Student: The target is a bacterial thioredoxin family protein: MPPTVELLLWSGCPSHERAREQLAGVMAELGLDPASVTERAVESDEEAGRLGFVGSPTVLVDGRDAVDSAGAPAALTCRLYRRRDGSPSPLPDTEDLREALARAIDSEGDSQ

The starting binder is a nanobody, numbered sequentially along its chain: DVQLVESGGGLVQAGGSLRLSCAASGFTISDYSTYWGRQAPGKGREWVSGIYADGDTKYYADSVKGRFTISRDNAKNTLYLQMNNLKPEDTALYYCARGDKGRNLLAYWGQGTQVTVSS

Modelled complex:
């Protein structure tokens, strides 16, 4: 079974289009259908707490954050990622995202 | 039977343009999201562009944004990729793909059409 992929977004942040495009590209290159992504709008503190949402954008792979949040608290905020070259970004490092999705695919294959 | 057949590739000089076609059969193209990818010799597959079933949601890889345009003609059941300002690094086998409903996978692929950009 392919992994379930969700994209959590808060309307207060820019970069949603870029996040969608990044995720779609990584998924397609791994053979996953980008149209299968479920988008969720997170628009209240109560939702953020319930979902463990640490900021926009967040990608969940099989219900788990694709990139380690290092214990960040849930909040309606814009997430800051650190790319592998050390620079800050509103988006996860593409290779970190690819590796998270690839691990989920390999785990599905191993369970067969 | 689901088939995707690409055409329109060829040899073109840098700065030139080509329009690729992907003729779909065995399904209605407007019911699915469809995609263009490419593969250069000795490299992995690279995603290029996609268009969602609604026909309005389109997205592009950064390397082609502003130069390539995805579109489709529902009456002809055909997906297109208009490629402008071509560069030698655009040289690749270009293929189209469709998802497999309910399985979240890209499951149908064409054979591809070769694009070669000379300097």
């Amino acid at each position: 079974m392919p992994p379930t992929v969700e994209l959590l977004l808060w309307s207060g942040c820019p970069s949603h289009e870029r996040a969608r495009e990044q995720l779609a590209g990584v998924m397609a290159e791994l053979g996953l259908d980008p149209a299968s992504v479920t988008e969720r709008a997170v628009e209240s503190d109560e939702e953020a707490g319930r979902l463990g949402f640490v900021g926009s954008p967040t990608v969940l792979v099989d219900g788990r954050d694709a990139v380690d949040s290092a214990g960040a608290p849930a909040a309606l905020t814009c997430r800051l990622y650190r790319r592998r070259d050390g620079s800050p970004s509103p988006l996860p490092d593409t290779e970190d995202l690819r590796e998270a999705l690839a691990r989920a695919i390999d785990s599905e294959g191993d369970s067969q | 039977d689901v088939q995707l057949v690409e055409s329109g590739g060829g040899l073109v000089q840098a700065g030139g343009s080509l329009r690729l076609s992907c003729a779909a059969s065995g399904f209605t193209i407007s019911d699915y999201s469809t995609y263009w990818g490419r593969q250069a010799p000795g490299k992995g597959r690279e995603w290029v562009s996609g268009i969602y079933a609604d026909g309005d949601t389109k997205y592009y890889a950064d390397s082609v944004k502003g130069r390539f345009t995805i579109s489709r003609d529902n009456a002809k059941n055909t997906l297109y990729l208009q490629m402008n300002n071509l560069k030698p690094e655009d040289t690749a086998l270009y293929y189209c793909a469709r998802g497999d409903k309910g399985r979240n996978l890209l499951a149908y692929w064409g054979q591809g059409t070769q694009v070669t950009v000379s300097s």

Tutor: Every structure and effect on binding here is computed, not measured.

Student: Is Y52N/N104R in the binder likely to hurt the interaction with the target?

Tutor: No, it is predicted to help. In the binder's CDR3 loop, N104 rests against target P2 and S36 and shares a backbone hydrogen bond with D33. The longer arginine keeps all this and adds hydrogen bonds to the backbone of target P2 and P3, while binder L106 gains contact with target L32. In CDR2, Y52N gives up contact with target A35. Arginine's reach plausibly explains the gain, though the replacements come together. Both carry forward into the current lead.

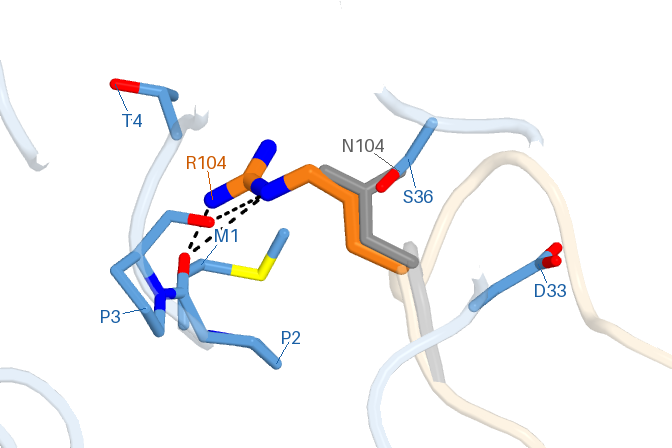
N104R beside target P2, P3, D33 and S36, with the old side chain gray, the new one orange and target residues blue. Only one of the repeated predictions is pictured each time, with dashes for its possible hydrogen bonds; a bond that most other predictions lack is treated as absent in the text.

Student: Should I expect N52F/D54S/G99S/R104N to leave binding intact, or change it?

Tutor: Expect a change for the worse. Binder F52 now lies against target P34 and A35, S99 meets target D33, and position 54 still has no steady contact. But returning to N104 removes the hydrogen bonds to target P2 and P3, and binder Y35 loses its bond to the backbone of target A35. The added packing apparently cannot repay those losses.

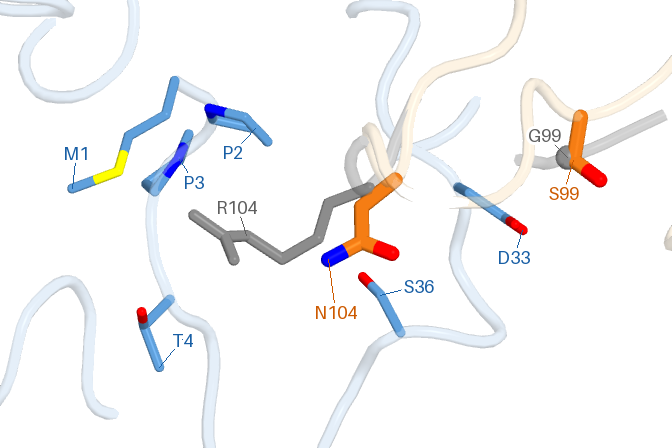
R104N and G99S with target P2, P3, D33 and S36.

Student: Does D56S/K101T/L106I/A107D improve or worsen binding?

Tutor: It improves predicted binding. In CDR3, K101 only grazes target D33, whereas T101 hydrogen-bonds to it through both backbone and side chain and sits against target S36. Binder S33 also gains a bond to D33, suggesting that short hydroxyl side chains suit this carboxylate. I106 keeps leucine's contacts with target A28, G31 and L32 but leaves D33. Binder positions 56 and 107 make no steady contact before or after. No replacement can take sole credit, and all four join the current lead.

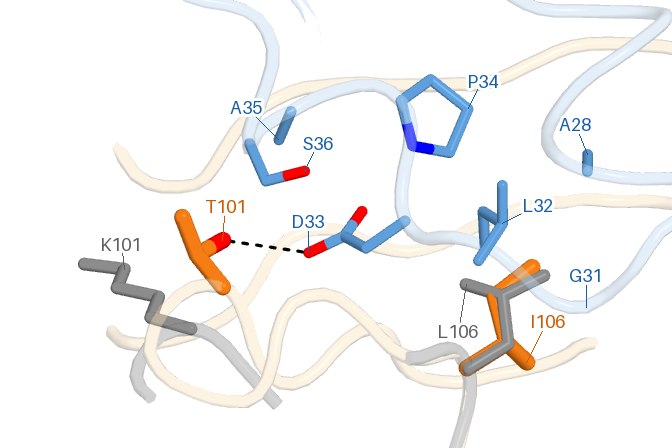
L106I and K101T with target A28, G31, L32, D33 and S36.

Student: Any binding penalty from I29F/T101D/R104G/I106L?

Tutor: Yes, a large predicted penalty. T101D loses the hydrogen bonds to target D33 and brings a negative charge near it, which probably repels. Glycine at 104 retains only the backbone bond to D33, having no side chain to reach target P2, P3, T4 or S36. L106 keeps isoleucine's contacts, and binder position 29 stays off the interface.

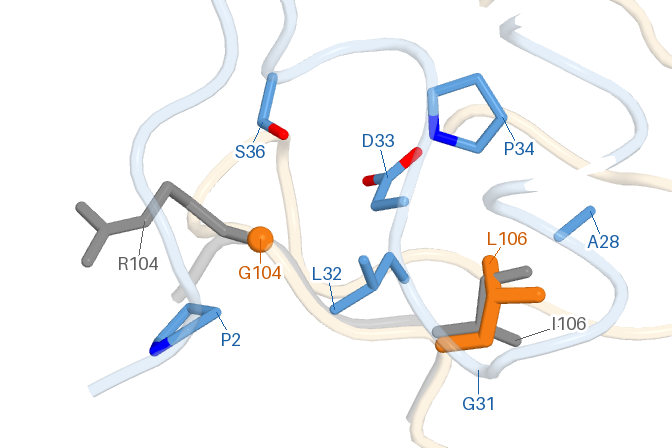
R104G and I106L with target P2, A28, G31, D33 and S36.

Student: What would you anticipate from Y35V/L105I?

Tutor: A steep decline in predicted binding. Y35, in CDR1, hydrogen-bonds to target D33 and the A35 backbone while leaning on P34. Valine, short and without a hydroxyl, makes no lasting contact. The binder adopts a different pose, with residue 105 leaving target P2 and merely brushing T77 through L80. Losing the tyrosine may remove an anchor.

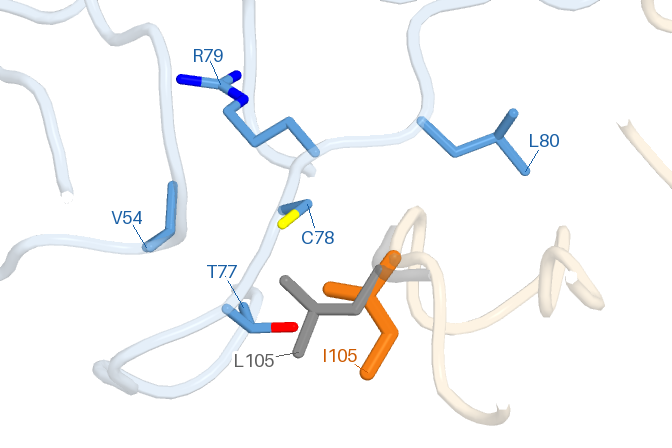
L105I near target T77 through L80, with the old binder laid onto the new pose.

Student: Is Y59H/T101S/R104L/I106L likely to hurt the interaction?

Tutor: Yes, it is predicted to hurt badly. The variant has no reliable placement, so its contacts are unknown. In the current lead, Y59 of CDR2 lies against target E21 and A24, which a smaller histidine might cover less well. Leucine at 104 also cannot make arginine's side-chain hydrogen bonds.

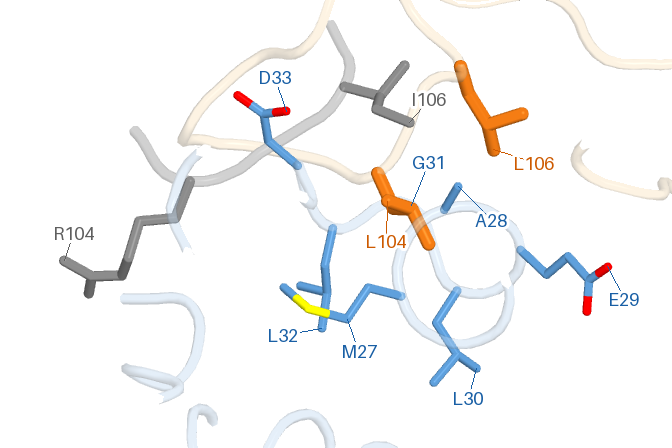
R104L and I106L on the earlier design's pose, with target M27 through D33.

Student: Should I expect R104S/I106H to preserve binding, or change it?

Tutor: Expect a change, much for the worse, with no dependable pose. Serine is probably too short to reach the backbone of target P2 and P3. Histidine puts a polar ring where isoleucine meets the nonpolar patch of target A28, G31 and L32. Either could be responsible.

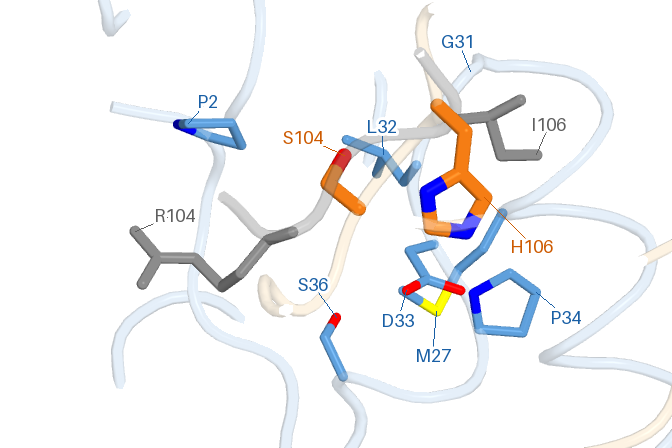
R104S and I106H on the earlier design's pose, with target P2, G31, L32 and D33.

Student: Can you tell me whether S33M/G99A/T101E/L105Y improves or worsens binding?

Tutor: It greatly worsens modelled binding, and the binder's position becomes uncertain. Binder S33 and T101 both lose the hydroxyls that suit target D33, and glutamate brings a like charge, a plausible cause. The larger side chains at 99 and 105 might add crowding.

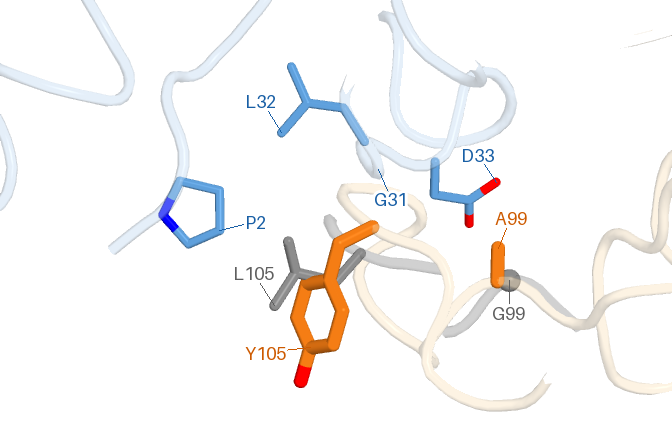
L105Y and G99A on the earlier design's pose, with target P2, G31, L32 and D33.

Student: Any penalty from Y35L/Y59Q/R104K/I106N?

Tutor: Yes, a heavy one is predicted. Two binder tyrosines that contact the target disappear, and polar asparagine replaces the isoleucine beside target L32. Lysine preserves the positive charge at 104, but that is not enough here. Without a trustworthy pose, the contacts cannot show which loss matters most.

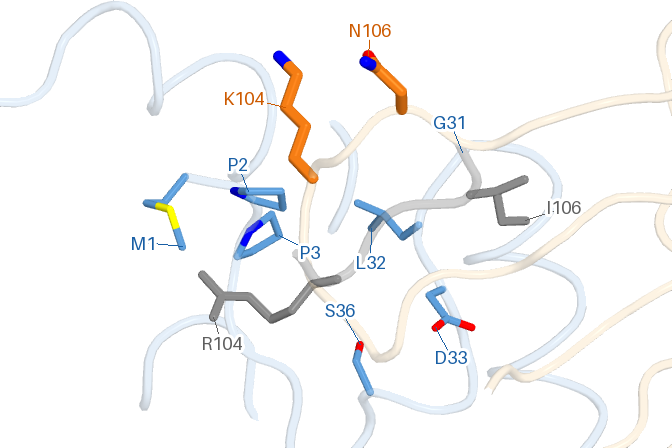
R104K and I106N on the earlier design's pose, with target P2, P3, G31 and L32.

Student: What outcome would you anticipate for I29F/T34M?

Tutor: Essentially no change in predicted binding. Neither CDR1 position has steady contact with the target, before or after. This hints that I29F contributes little to the decline with I29F/T101D/R104G/I106L. The current lead stays as it is.

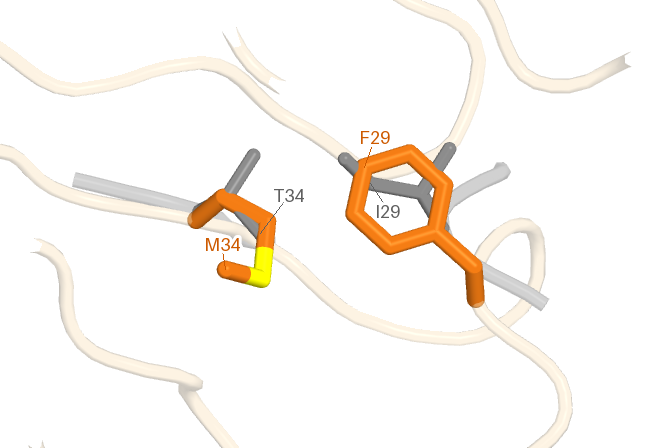
I29F and T34M, with no target residue close enough to be drawn.

Student: Is Y35V/D100Y/R104W/I106W likely to hurt binding?

Tutor: Yes, severely, according to the prediction, and no convincing pose emerges. Valine cannot supply tyrosine's hydrogen bonds to target D33 and A35. CDR3 also takes on three bulky aromatic side chains, which may not fit where its backbone runs close to target G31 and D33.

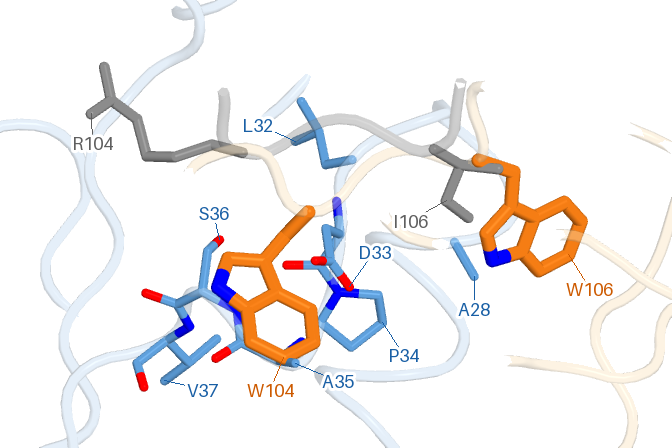
R104W and I106W on the earlier design's pose, with target A28 and L32 through V37.

Student: Would Y35F/R104Y leave binding intact, or change it?

Tutor: It should change it, much for the worse. Phenylalanine keeps the ring of binder Y35 but lacks its hydrogen-bonding hydroxyl, while tyrosine at 104 replaces the flexible, charged side chain that reaches target P2 and P3. Lost hydrogen bonds are a reasonable guess, but the pose is unresolved and neither replacement is isolated.

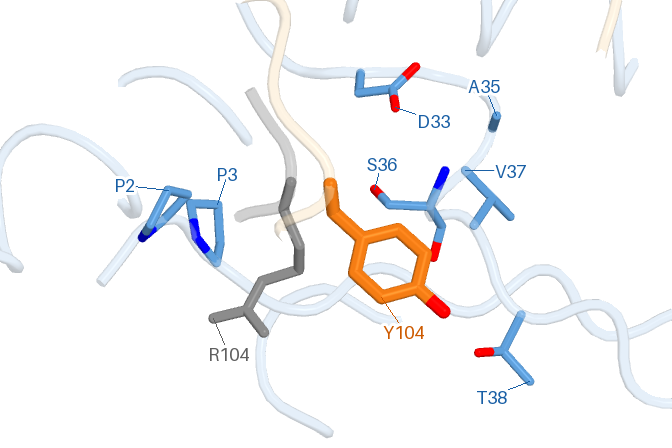
R104Y on the earlier design's pose, with target P2, P3, D33 and S36.

Student: Does D100E/T101S/R104Y/L105Y improve or worsen binding?

Tutor: It sharply worsens predicted binding. The first two replacements are conservative, keeping an acid and a hydroxyl near target D33. The others put rings at both binder positions that lie against target P2. I suspect those more, though there is no reliable pose to confirm it.

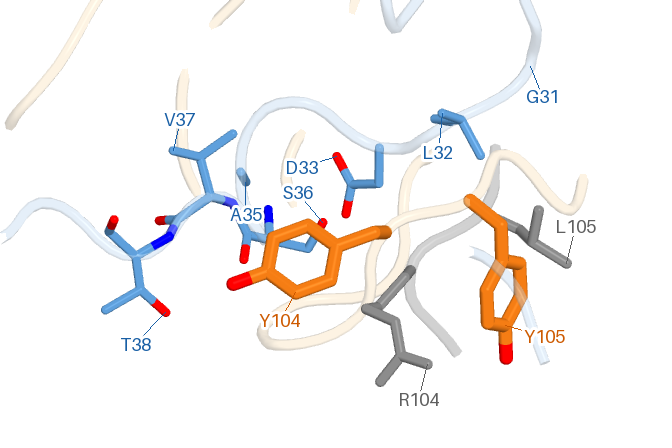
R104Y and L105Y on the earlier design's pose, with target G31, L32, D33 and S36.

Student: Any binding penalty from R104Y/L105I?

Tutor: Yes, the computed penalty is large. I105 touches target P2 as leucine does. Y104 still meets target P2 and S36 and keeps the backbone bond to D33, but the hydrogen bonds to P2 and P3 and the contact with T4 are gone. This suggests that packing cannot substitute for arginine's hydrogen bond donors, although L105I may share the blame.

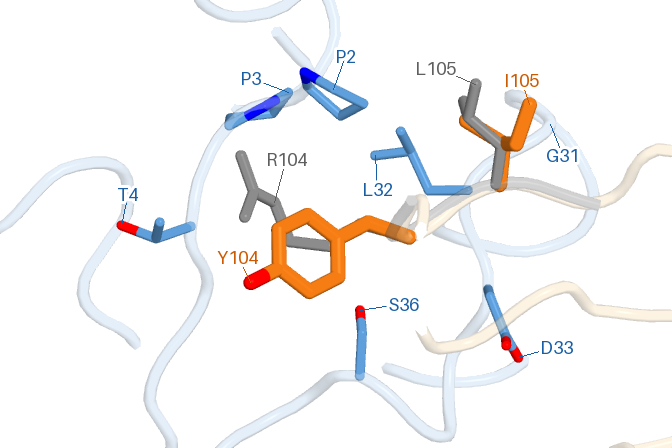
R104Y and L105I with target P2, P3, T4, D33 and S36.

Student: What would you anticipate from Y35E/G99V?

Tutor: A large decline in expected binding, with no settled placement. Glutamate replaces a hydrogen bond donor to target D33 with a charge likely to repel it, and removes the ring against target P34. Binder G99 only skims D33, but there may be little room there for a branched valine.

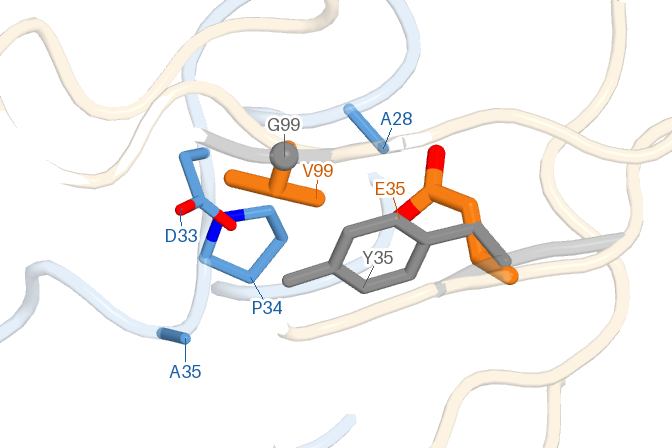
Y35E and G99V on the earlier design's pose, with target A28, D33, P34 and A35.

Student: Is T34M/K58T/D100N/G102R likely to hurt the interaction?

Tutor: No, the predicted interaction stays about the same. Binder positions 34 and 102 have no steady contact, and 58 only brushes target E21 with either side chain. N100 gains a backbone hydrogen bond to target D33 and removes a nearby negative charge; the contacts don't explain why no benefit follows. These replacements are not kept.

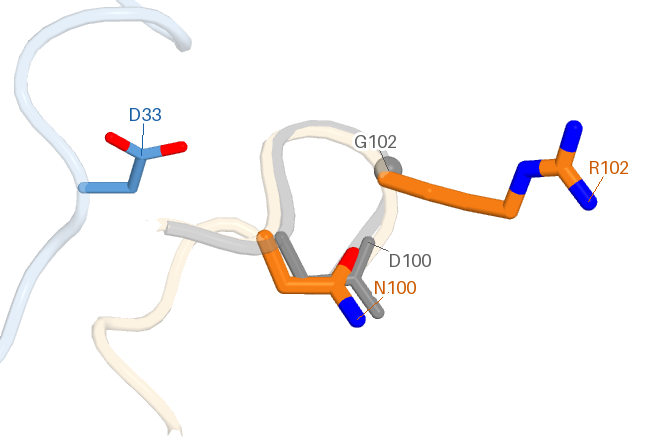
D100N and G102R with target D33.

Student: Should I expect G99D/T101V to leave binding intact, or change it?

Tutor: Expect it to become far worse. Valine has nearly threonine's shape but no hydroxyl to offer target D33, and G99D puts another acid near that residue. Both could undermine the same site, though the variant cannot be placed with confidence.

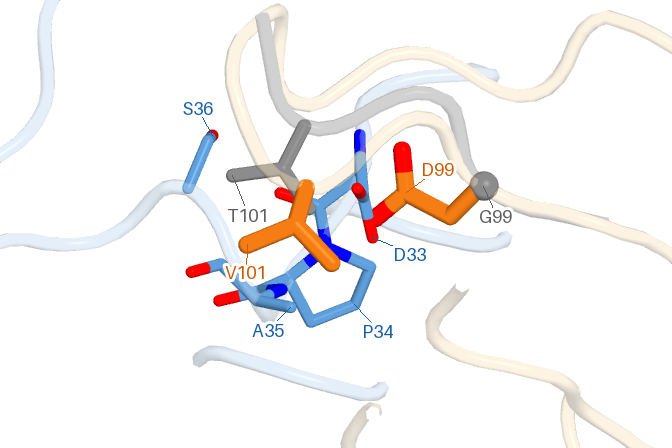
T101V and G99D on the earlier design's pose, with target D33 through S36.

Student: Which design is best overall?

Tutor: The current lead, carrying Y52N/D56S/K101T/N104R/L106I/A107D: DVQLVESGGGLVQAGGSLRLSCAASGFTISDYSTYWGRQAPGKGREWVSGINADGSTKYYADSVKGRFTISRDNAKNTLYLQMNNLKPEDTALYYCARGDTGRRLIDYWGQGTQVTVSS

It is predicted to bind far better than the start, with moderate confidence in its modelled interface.

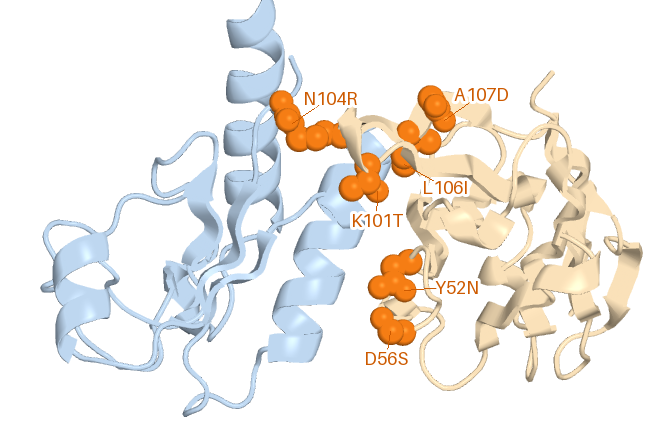
The whole final complex, target pale blue and binder pale orange, with side chains that differ from the start as orange spheres.

Student: What does this target want from a binder?

Tutor: The predictions favor neutral hydrogen bond donors around target D33, supplied by binder S33, Y35 and T101, with the tyrosine ring also covering target P34. They favor arginine at 104 to reach the backbone of target P2 and P3, leucine at 105 against P2, and an aliphatic side chain at 106 against target A28, G31 and L32.

Along the target's helix, binder W47 covers A24, G25, A28 and E29, binder Y59 meets E21 and A24, and binder K65 forms salt bridges with E17 and E21. W47 and K65 are never varied, so the case for a large ring and a positive charge there rests on contacts alone.

Because replacements come in groups, individual roles remain inferences. Still, the predictions argue against replacing binder Y35 or R104, adding acids near target D33, or putting polar or bulky aromatic side chains at binder position 106.